Designing a minibinder against a bacterial MaoC-like protein

The starting design is a 70-residue minibinder with three helices, set against a mostly loop-built surface of a bacterial MaoC-like domain-containing protein.

Target sequence: MQFSELKIGMKDSISKTITETDIILFAGITTDVNPAHINEEYAKTTMFKHRIAHGMLGAGLISAVLGTRLPGEGSIYLGQELKFLAPVYAEDTITATVEIIELIPEKNRVILKTICTNQNGIEVIAGKATLMKK

Starting binder: QFTEEELEEMYEEAEEMLKRVIEIFEARGKKVNKKDIAYIEGLLEYLKENREKFFKDPELLMEFMSLMQY

Predicted starting complex, target first:
Amino acid sequence: MQFSELKIGMKDSISKTITETDIILFAGITTDVNPAHINEEYAKTTMFKHRIAHGMLGAGLISAVLGTRLPGEGSIYLGQELKFLAPVYAEDTITATVEIIELIPEKNRVILKTICTNQNGIEVIAGKATLMKK
Amino acid sequence: QFTEEELEEMYEEAEEMLKRVIEIFEARGKKVNKKDIAYIEGLLEYLKENREKFFKDPELLMEFMSLMQY
């Protein structure tokens, strides 16, 4: 998809069930071994009552939809603002949705609202992305 | 240390997080016992009942919010 085909209000999404395996693998590759993500006895003592996925794991789904769907392949990922609004547990299905809210043609820049929602429609991540597209 | 706008933002972030956790717990049903839901509901009630106290003493608000960080 070329920049000239982009329009304000265009949306796309990707959905994935987050598994315990995903969380353990993410901890391993990022070295984020915080016990809130990997130690269930520790996590039981927190307000979350079970291990939670890393916030950045969920945010990775935003990168996936931006890079593979909208604006898609050939996009340059310039920046991302994130707010982590609620926990994600193993077996939650997370939908990352992006929507074009601004276009800057003279700089080939596209600004997208980015959100993740769980299977019950609860927002768990909110944010905004800046990409460049030819 | 904090402006009024910053305190309002911090308070709203805390309130919204607690509301979302309650919704998530209720949706999980049997995976979360009712005592845990009641605990989070108590935290939300405490936050609401003490809003003025938190605005007069921002360190109390920060201490309360530390319960939500891991």

Helix 1 supplies most of the interface. Its Met17, Arg20, Val21, Glu23 and Ile24 cover a largely nonpolar patch formed by target Met47, Leu85, Ala86, Pro87, Tyr89 and Ile122, while its Glu13 forms a salt bridge with target Lys83. Binder Phe25, Asp36, Ile40, Met68 and Tyr70 gather around the target's Met47-Phe48-Lys49 loop. Every structure and outcome here is a computed prediction, untested by experiment.

Substitutions are always in the binder, and each mutant is compared with the parent, meaning the best design so far.

1. Arg28Val shortens a residue in the loop after helix 1 that only grazes target His50, Tyr89 and Asp92. The mutant comes out far behind in the prediction. It has no reliable placement on the target, and such light contacts hardly explain so large a loss, though attraction between arginine and the acidic target Asp92 may matter.

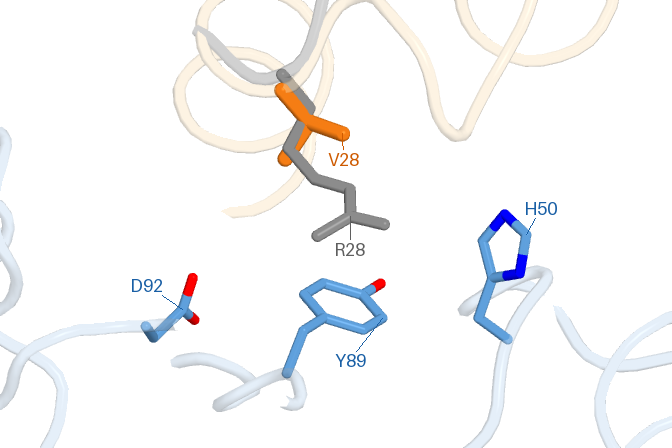
Arg28Val, with the old side chain in gray, the new one in orange, and target His50, Tyr89 and Asp92 in blue. These views use one predicted model apiece and draw its polar contacts as dashes; the text goes by what most predictions agree on, which may be fewer bonds.

2. Glu13Gln/Arg20Leu/Val21Trp/Glu23Trp reworks helix 1 where it meets target Met47, Lys83, Leu85 to Pro87 and Ile122, and where Arg20 hydrogen-bonds to the backbone of target Glu123. This is expected to hurt badly. No dependable pose emerges. Lost polar contacts or crowding by the tryptophans could be responsible.

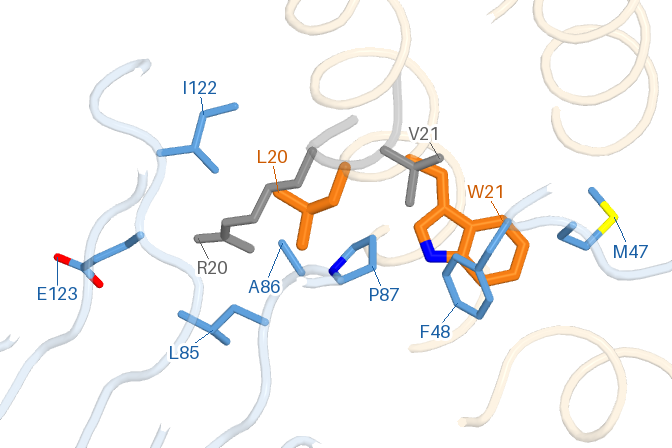
Val21Trp and Arg20Leu near target Met47, Leu85, Pro87 and Ile122.

3. Arg20Glu/Glu23Ser/Arg28Val/Asp36Ser alters four charged residues, whose neighbors include target Leu85, Ile122, Asp92 and Lys49, respectively. By the model, the mutant is much less likely to bind. Its position on the target is uncertain. Arg28Val is already damaging alone, so the result says little about the other substitutions.

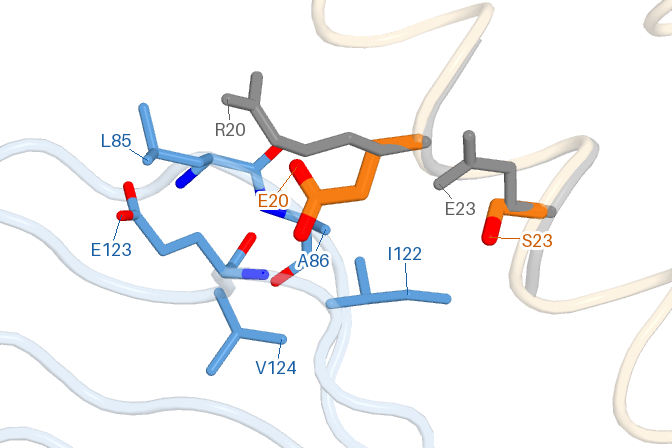
Arg20Glu and Glu23Ser, laid onto the parent's pose beside target Leu85, Ala86, Ile122 and Glu123.

4. Ile24Tyr/Tyr70Gln replaces a helix 1 isoleucine nestled among target Pro87, Tyr89 and Ile122, and the terminal tyrosine resting on target Phe48. The prediction puts this pair far behind. There is no trustworthy complex to inspect, but a tyrosine may be too bulky for the space the isoleucine fills.

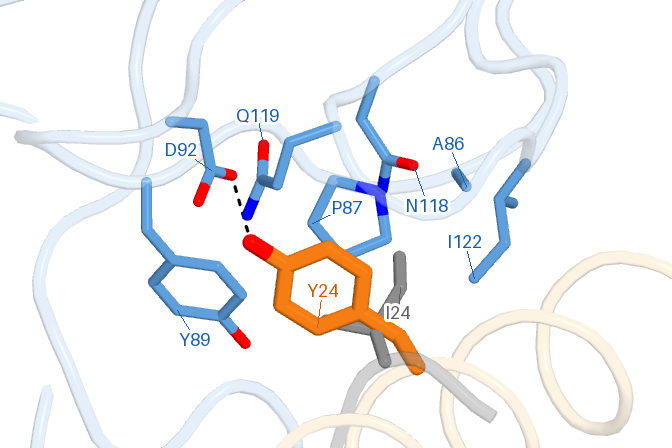
Ile24Tyr among target Pro87, Tyr89 and Ile122.

5. Glu23Ala/Val32Phe changes a helix 1 glutamate lying against target Ile122 and a loop valine with no lasting target contact. The mutant comes out ahead in the prediction and becomes the parent. Ala23 only brushes target Ile122, but Phe32 lies against target Lys49, His50 and Tyr89. Binder Arg28 also gains a salt bridge with target Asp92, and binder Tyr39 meets target Met47. The larger ring plausibly reaches a surface that valine cannot and steadies the loop, although neither substitution is tested alone.

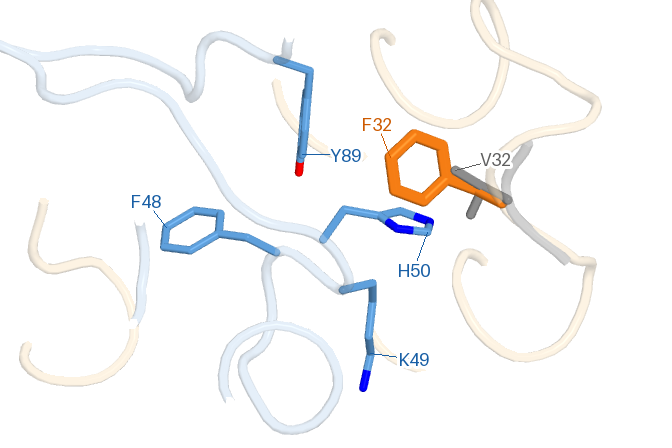
Val32Phe beside target Phe48, Lys49, His50 and Tyr89.

6. Phe32Tyr/Ile40Lys/Leu67Ile/Tyr70Arg changes that ring, the helix 2 isoleucine on target Met47, and two residues near the C-terminus that skim target Phe48 and its surroundings. The combination is expected to hurt greatly. Lys40 and Arg70 make hydrogen bonds to the target backbone around Met47, but Tyr32 and Ile67 hold no steady contact. Binder Arg28 loses its salt bridge, and binder Lys31 its backbone hydrogen bond to target His50. Release of the binder loop probably outweighs the new bonds.

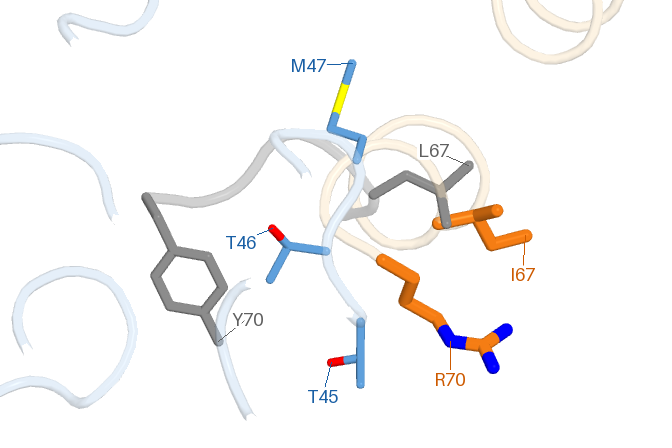
Tyr70Arg and Leu67Ile near target Thr45, Thr46 and Met47, with the parent laid onto the new pose.

7. Glu13Gln/Leu18Trp/Arg28Tyr/Met68Ile replaces the salt-bridge partners of target Lys83 and Asp92, plus two residues beside target Met47. Binding is far less likely, by the model, and no clear pose is found. Neither glutamine nor tyrosine can keep a charge pair, which offers one possible reason.

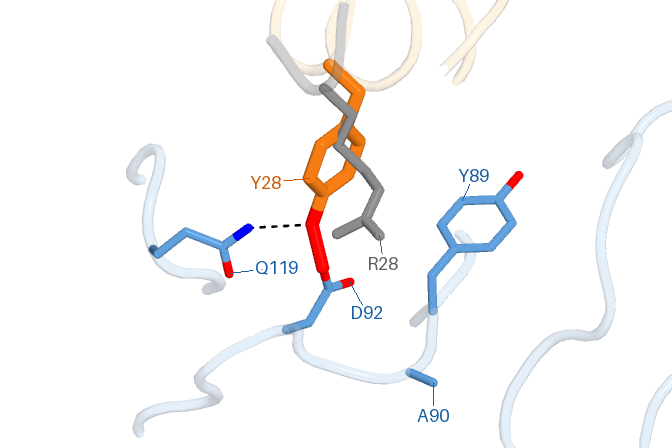
Arg28Tyr near target Tyr89, Ala90 and Asp92.

8. Arg28Trp/Asp36Glu lengthens the helix 2 aspartate on target Lys49 and replaces the arginine that rests on target Tyr89, bonds to the Ala90 backbone and pairs with Asp92. This mutant falls far behind in the prediction, without a credible docking arrangement. Tryptophan offers a broad surface but lacks arginine's charge and fan of hydrogen-bond donors, which this site seems to favor.

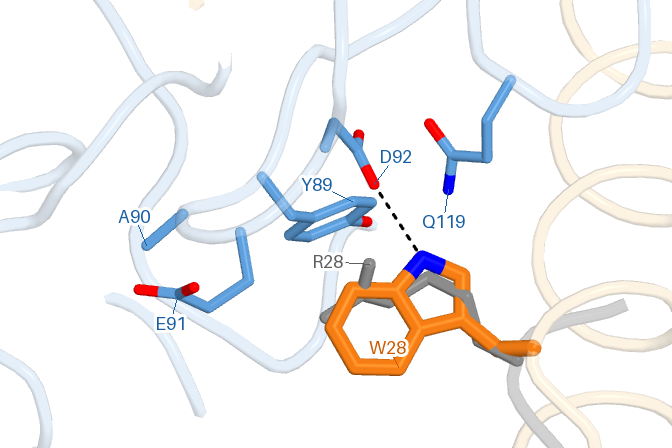
Arg28Trp beside target Tyr89, Ala90, Glu91 and Asp92.

9. Val21Thr/Phe25Trp/Leu61Phe/Tyr70Gln alters the valine on target Met47 and Pro87, the phenylalanine on target Phe48 and Lys49, a helix 3 leucine outside the interface and the loosely placed terminus. The set is expected to hurt. Trp25 adds contact with target Met47 and a hydrogen bond to target Tyr89, but binder Thr21 and Ile40 no longer press against that methionine. The bigger ring may displace its neighbors.

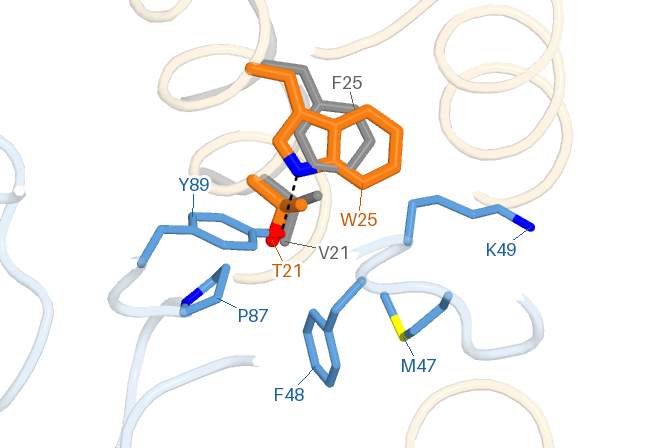
Phe25Trp and Val21Thr with target Met47, Phe48, Lys49, Pro87 and Tyr89.

10. Glu13Asp/Tyr39Asp/Ser66Lys/Tyr70Gln changes the partner of target Lys83, the helix 2 tyrosine on target Met47, a helix 3 serine clear of the target and the lightly touching terminus. By the model, this mutant is more likely to bind, and all four substitutions carry forward. Asp13 keeps the salt bridge, Asp39 forms another with target Lys49, and Gln70 settles against target Ile52. Lys66 makes no steady contact, and binder Met17 leaves target Ala86. An acid beside the target's lysine is an appealing explanation, but its contribution is not isolated.

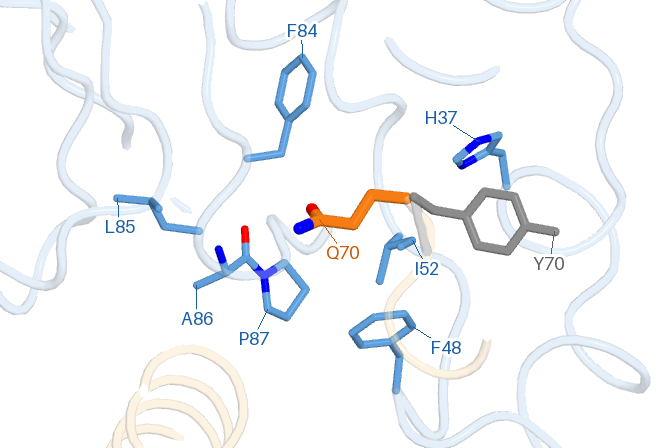
Tyr70Gln near target His37, Phe48, Ile52 and Phe84.

11. Met17Ile/Arg28Lys/Phe32Ala/Asp36Glu affects the methionine on target Leu85, the aspartate on target Lys49, and the loop residues holding target Asp92 and His50. It comes out a long way behind in the prediction. Ile17 shifts to target Met47 and Glu36 hydrogen-bonds to target His50, while Lys28 and Ala32 both disengage. Alanine is presumably too small to replace the ring, and positive charge alone does not preserve the arginine's contacts in this setting.

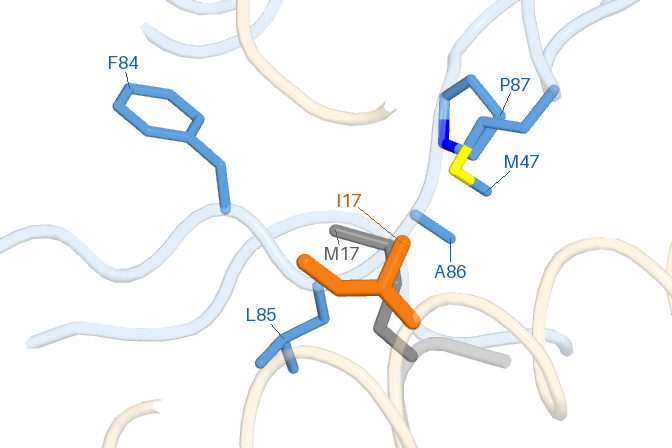
Met17Ile near target Met47, Leu85, Ala86 and Pro87.

12. Leu18Ala/Arg28Gln/Phe32Tyr/Met68Leu changes the same loop pair and two residues adjoining target Met47. These substitutions are expected to hurt severely. Ala18 and Leu68 touch much what their predecessors do. Gln28 keeps a hydrogen bond to target Asp92 without the charge pairing, and Tyr32 retains target His50 and Tyr89 but loses Lys49. A looser loop is a likely contributor, though contacts along helix 1 also shift.

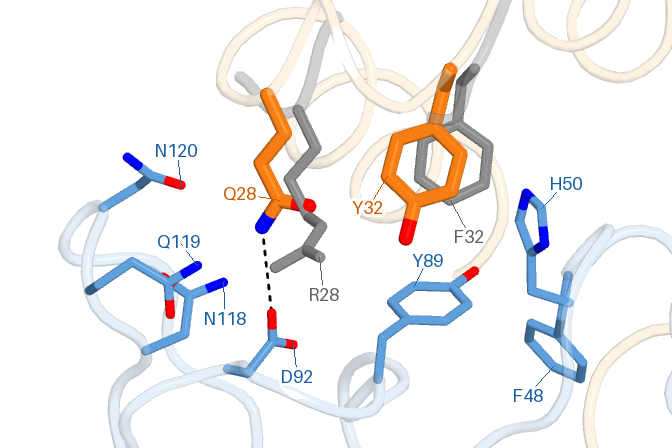
Phe32Tyr and Arg28Gln with target His50, Tyr89 and Asp92.

13. Asp13Gln/Lys31Ile/Asp39Gln/Ile40Val replaces the acids paired with target Lys83 and Lys49, the loop lysine on target His50 and the isoleucine on target Met47. The model rates the mutant less likely to bind. Both salt bridges go, leaving a glancing contact at Gln13 and a hydrogen bond at Gln39. Ile31 stays on target His50 without the backbone bond, and Val40 scarcely reaches target Met47. Neutral amides are probably poorer partners for the target's lysines.

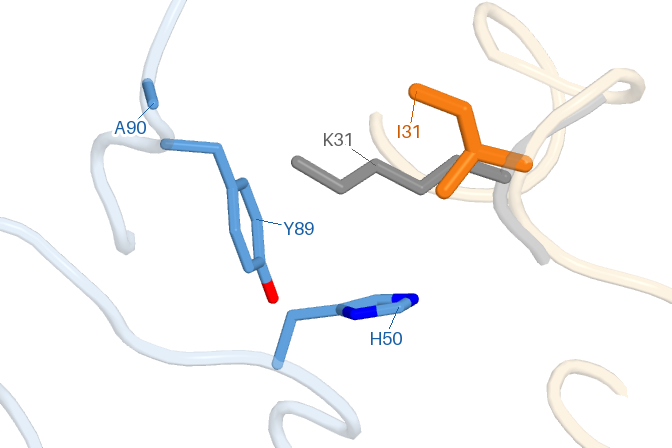
Lys31Ile beside target His50, Tyr89 and Ala90.

14. Val21Arg/Gln70Met swaps the valine between target Met47 and Pro87 and the glutamine on target Ile52. In the prediction, the mutant trails far behind. Arg21 lies on target Phe48 instead, and Met70 makes a backbone hydrogen bond with target Met47. Binder Met17 loses target Leu85, and binder Phe25 loses target Phe48. A long, charged side chain at a compact nonpolar site may push helix 1 out of place.

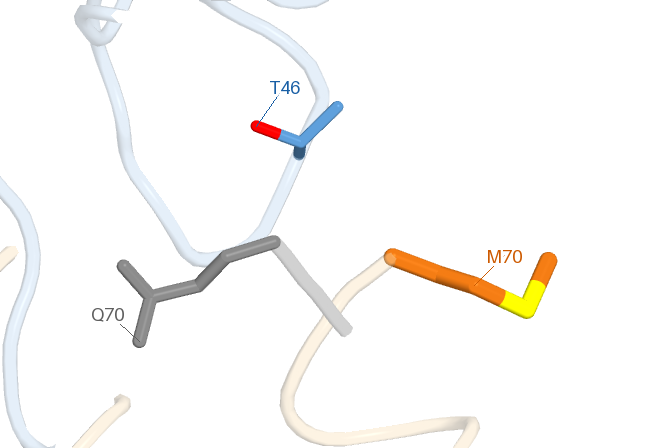
Gln70Met near target Thr46, with the parent laid onto the new pose.

15. Met17Phe changes a single helix 1 residue, which in the parent leans on target Leu85. It is expected to help, and this mutant becomes the parent. Phe17 spans target Met47, Phe48, Leu85 and Ala86. The credit belongs to this substitution, most likely because a broad, rigid ring fills the nonpolar space between two target loops better than flexible methionine does.

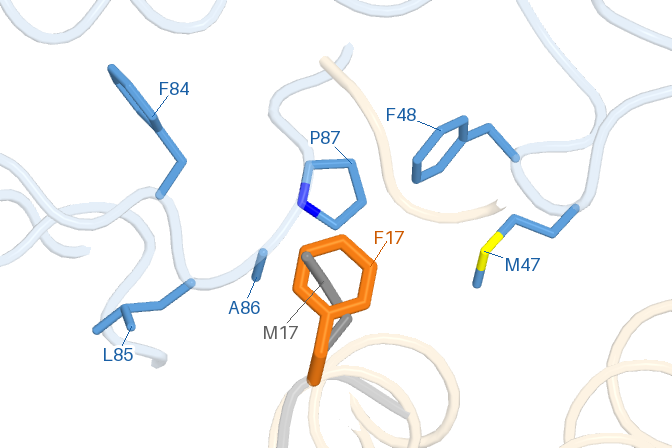
Met17Phe among target Met47, Phe48, Leu85 and Ala86.

16. Phe17Val/Ala23Val/Phe32Val/Met68Ile exchanges that ring, the ring on target Lys49, His50 and Tyr89, and residues lightly touching target Ile122 and Met47. The mutant is much less likely to bind, by the model, and cannot be placed with confidence. Valine probably lacks the reach to cover either aromatic site.

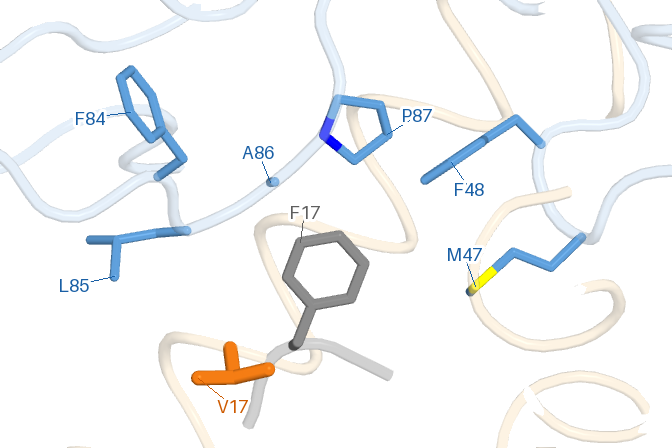
Phe17Val, laid onto the parent's pose near target Met47, Phe48, Leu85 and Ala86.

17. Asp36Gly/Gln70Val replaces the side chains resting on target Lys49 and Ile52. The pair comes out behind in the prediction. Val70 contacts target Phe48 and Ile52, but Gly36 hardly meets target Lys49, and binder Phe32 loses that lysine. The backbone bond to target His50 passes from binder Lys31 to Phe32. Removing the aspartate may loosen this corner, though the valine could share the blame.

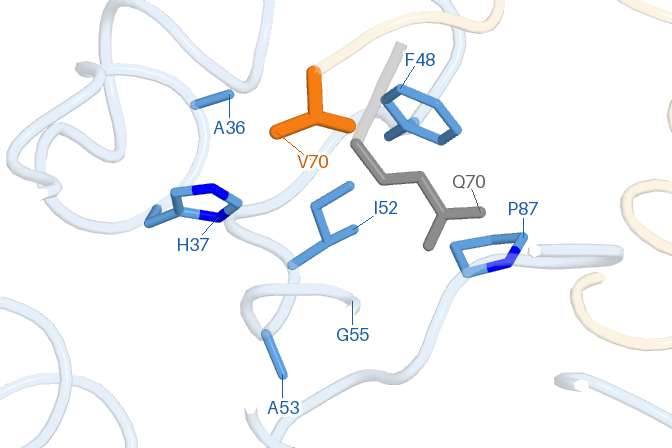
Gln70Val near target His37, Phe48, Ile52 and Gly55.

18. Arg20Leu alters only the helix 1 arginine lying across target Leu85, Ala86 and Ile122. It is expected to hurt a great deal. Leu20 keeps the first two contacts but loses target Ile122. Arginine's length, and perhaps its charge near target Glu123, may matter more than added hydrophobicity, although the small contact change does not fully explain the size of the loss.

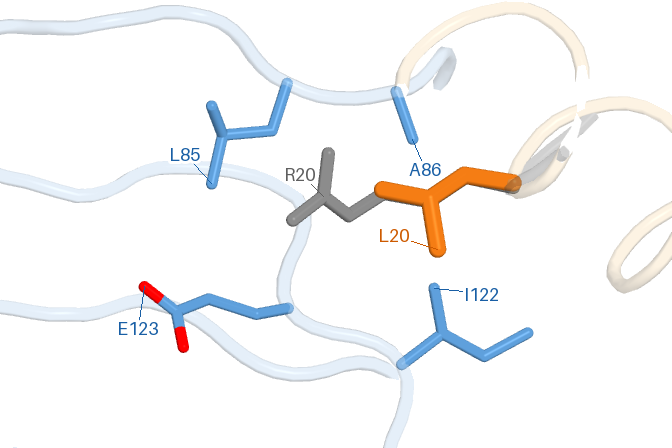
Arg20Leu beside target Leu85, Ala86, Ile122 and Glu123.

19. Gln1Gly/Val21Thr/Ile40Gly/Leu67Gln changes the free N-terminus, the valine on target Met47 and Pro87, the isoleucine on target Met47 and a leucine grazing target Met47 and Phe48. The mutant comes out ahead in the prediction and is kept. Thr21, similar in shape to valine, preserves its contacts, Gln67 stays peripheral, and neither glycine engages the target. Binder Phe17 gains target Pro87, binder Lys31 gains target Tyr89, and binder Gln70 forms a backbone hydrogen bond with target Gly55. The binder may settle more closely, but no single substitution can be credited.

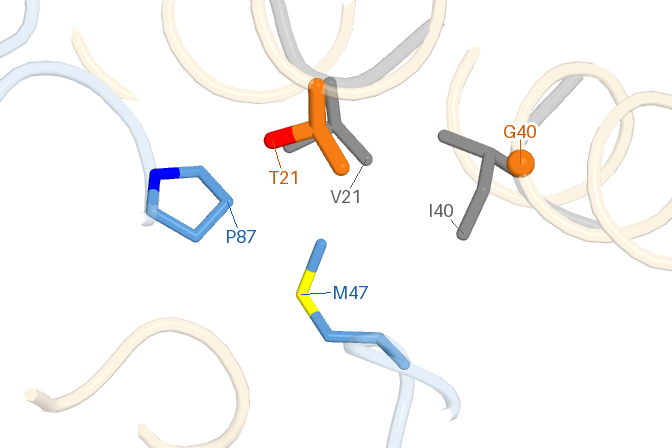
Val21Thr and Ile40Gly near target Met47 and Pro87.

Mutant 19 is the best design overall, far ahead of the start in the prediction and with a confidently modelled interface. It carries Gln1Gly/Glu13Asp/Met17Phe/Val21Thr/Glu23Ala/Val32Phe/Tyr39Asp/Ile40Gly/Ser66Lys/Leu67Gln/Tyr70Gln.

Final binder: GFTEEELEEMYEDAEEFLKRTIAIFEARGKKFNKKDIADGEGLLEYLKENREKFFKDPELLMEFMKQMQQ

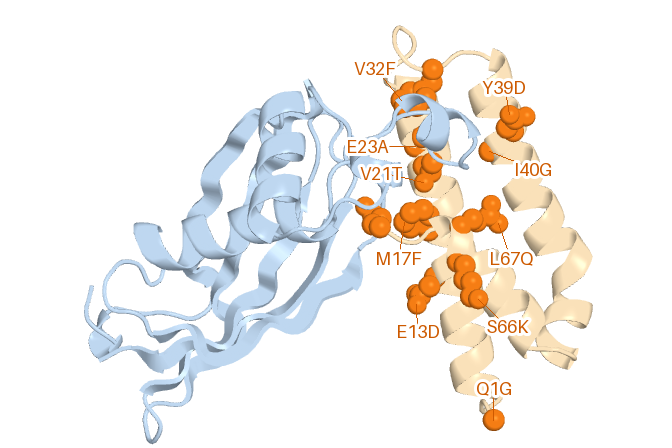
The whole final complex, with the target in pale blue, the binder in pale orange and side chains that differ from the start as orange spheres.

For this target, the predictions favor phenylalanine at binder position 17, bridging the target's Met47 and Leu85 loops, and at 32, against target Lys49, His50 and Tyr89. They favor arginine at 20, stretching from target Leu85 to Ile122, and at 28, engaging target Ala90 and Asp92. Single substitutions support the choices at 17, 20 and 28, while the rest is inferred from combinations.

Around those anchors, the favored binder has acids at 13 and 39 facing target Lys83 and Lys49, compact valine or threonine at 21, and Ile24, Phe25, Lys31, Asp36 and Gln70. The predictions argue most strongly against replacing either arginine. They also disfavor mutants that shrink the phenylalanines, put tyrosine at 32, neutralize the acids facing the target's lysines, or add bulk at 21, 24 or 25.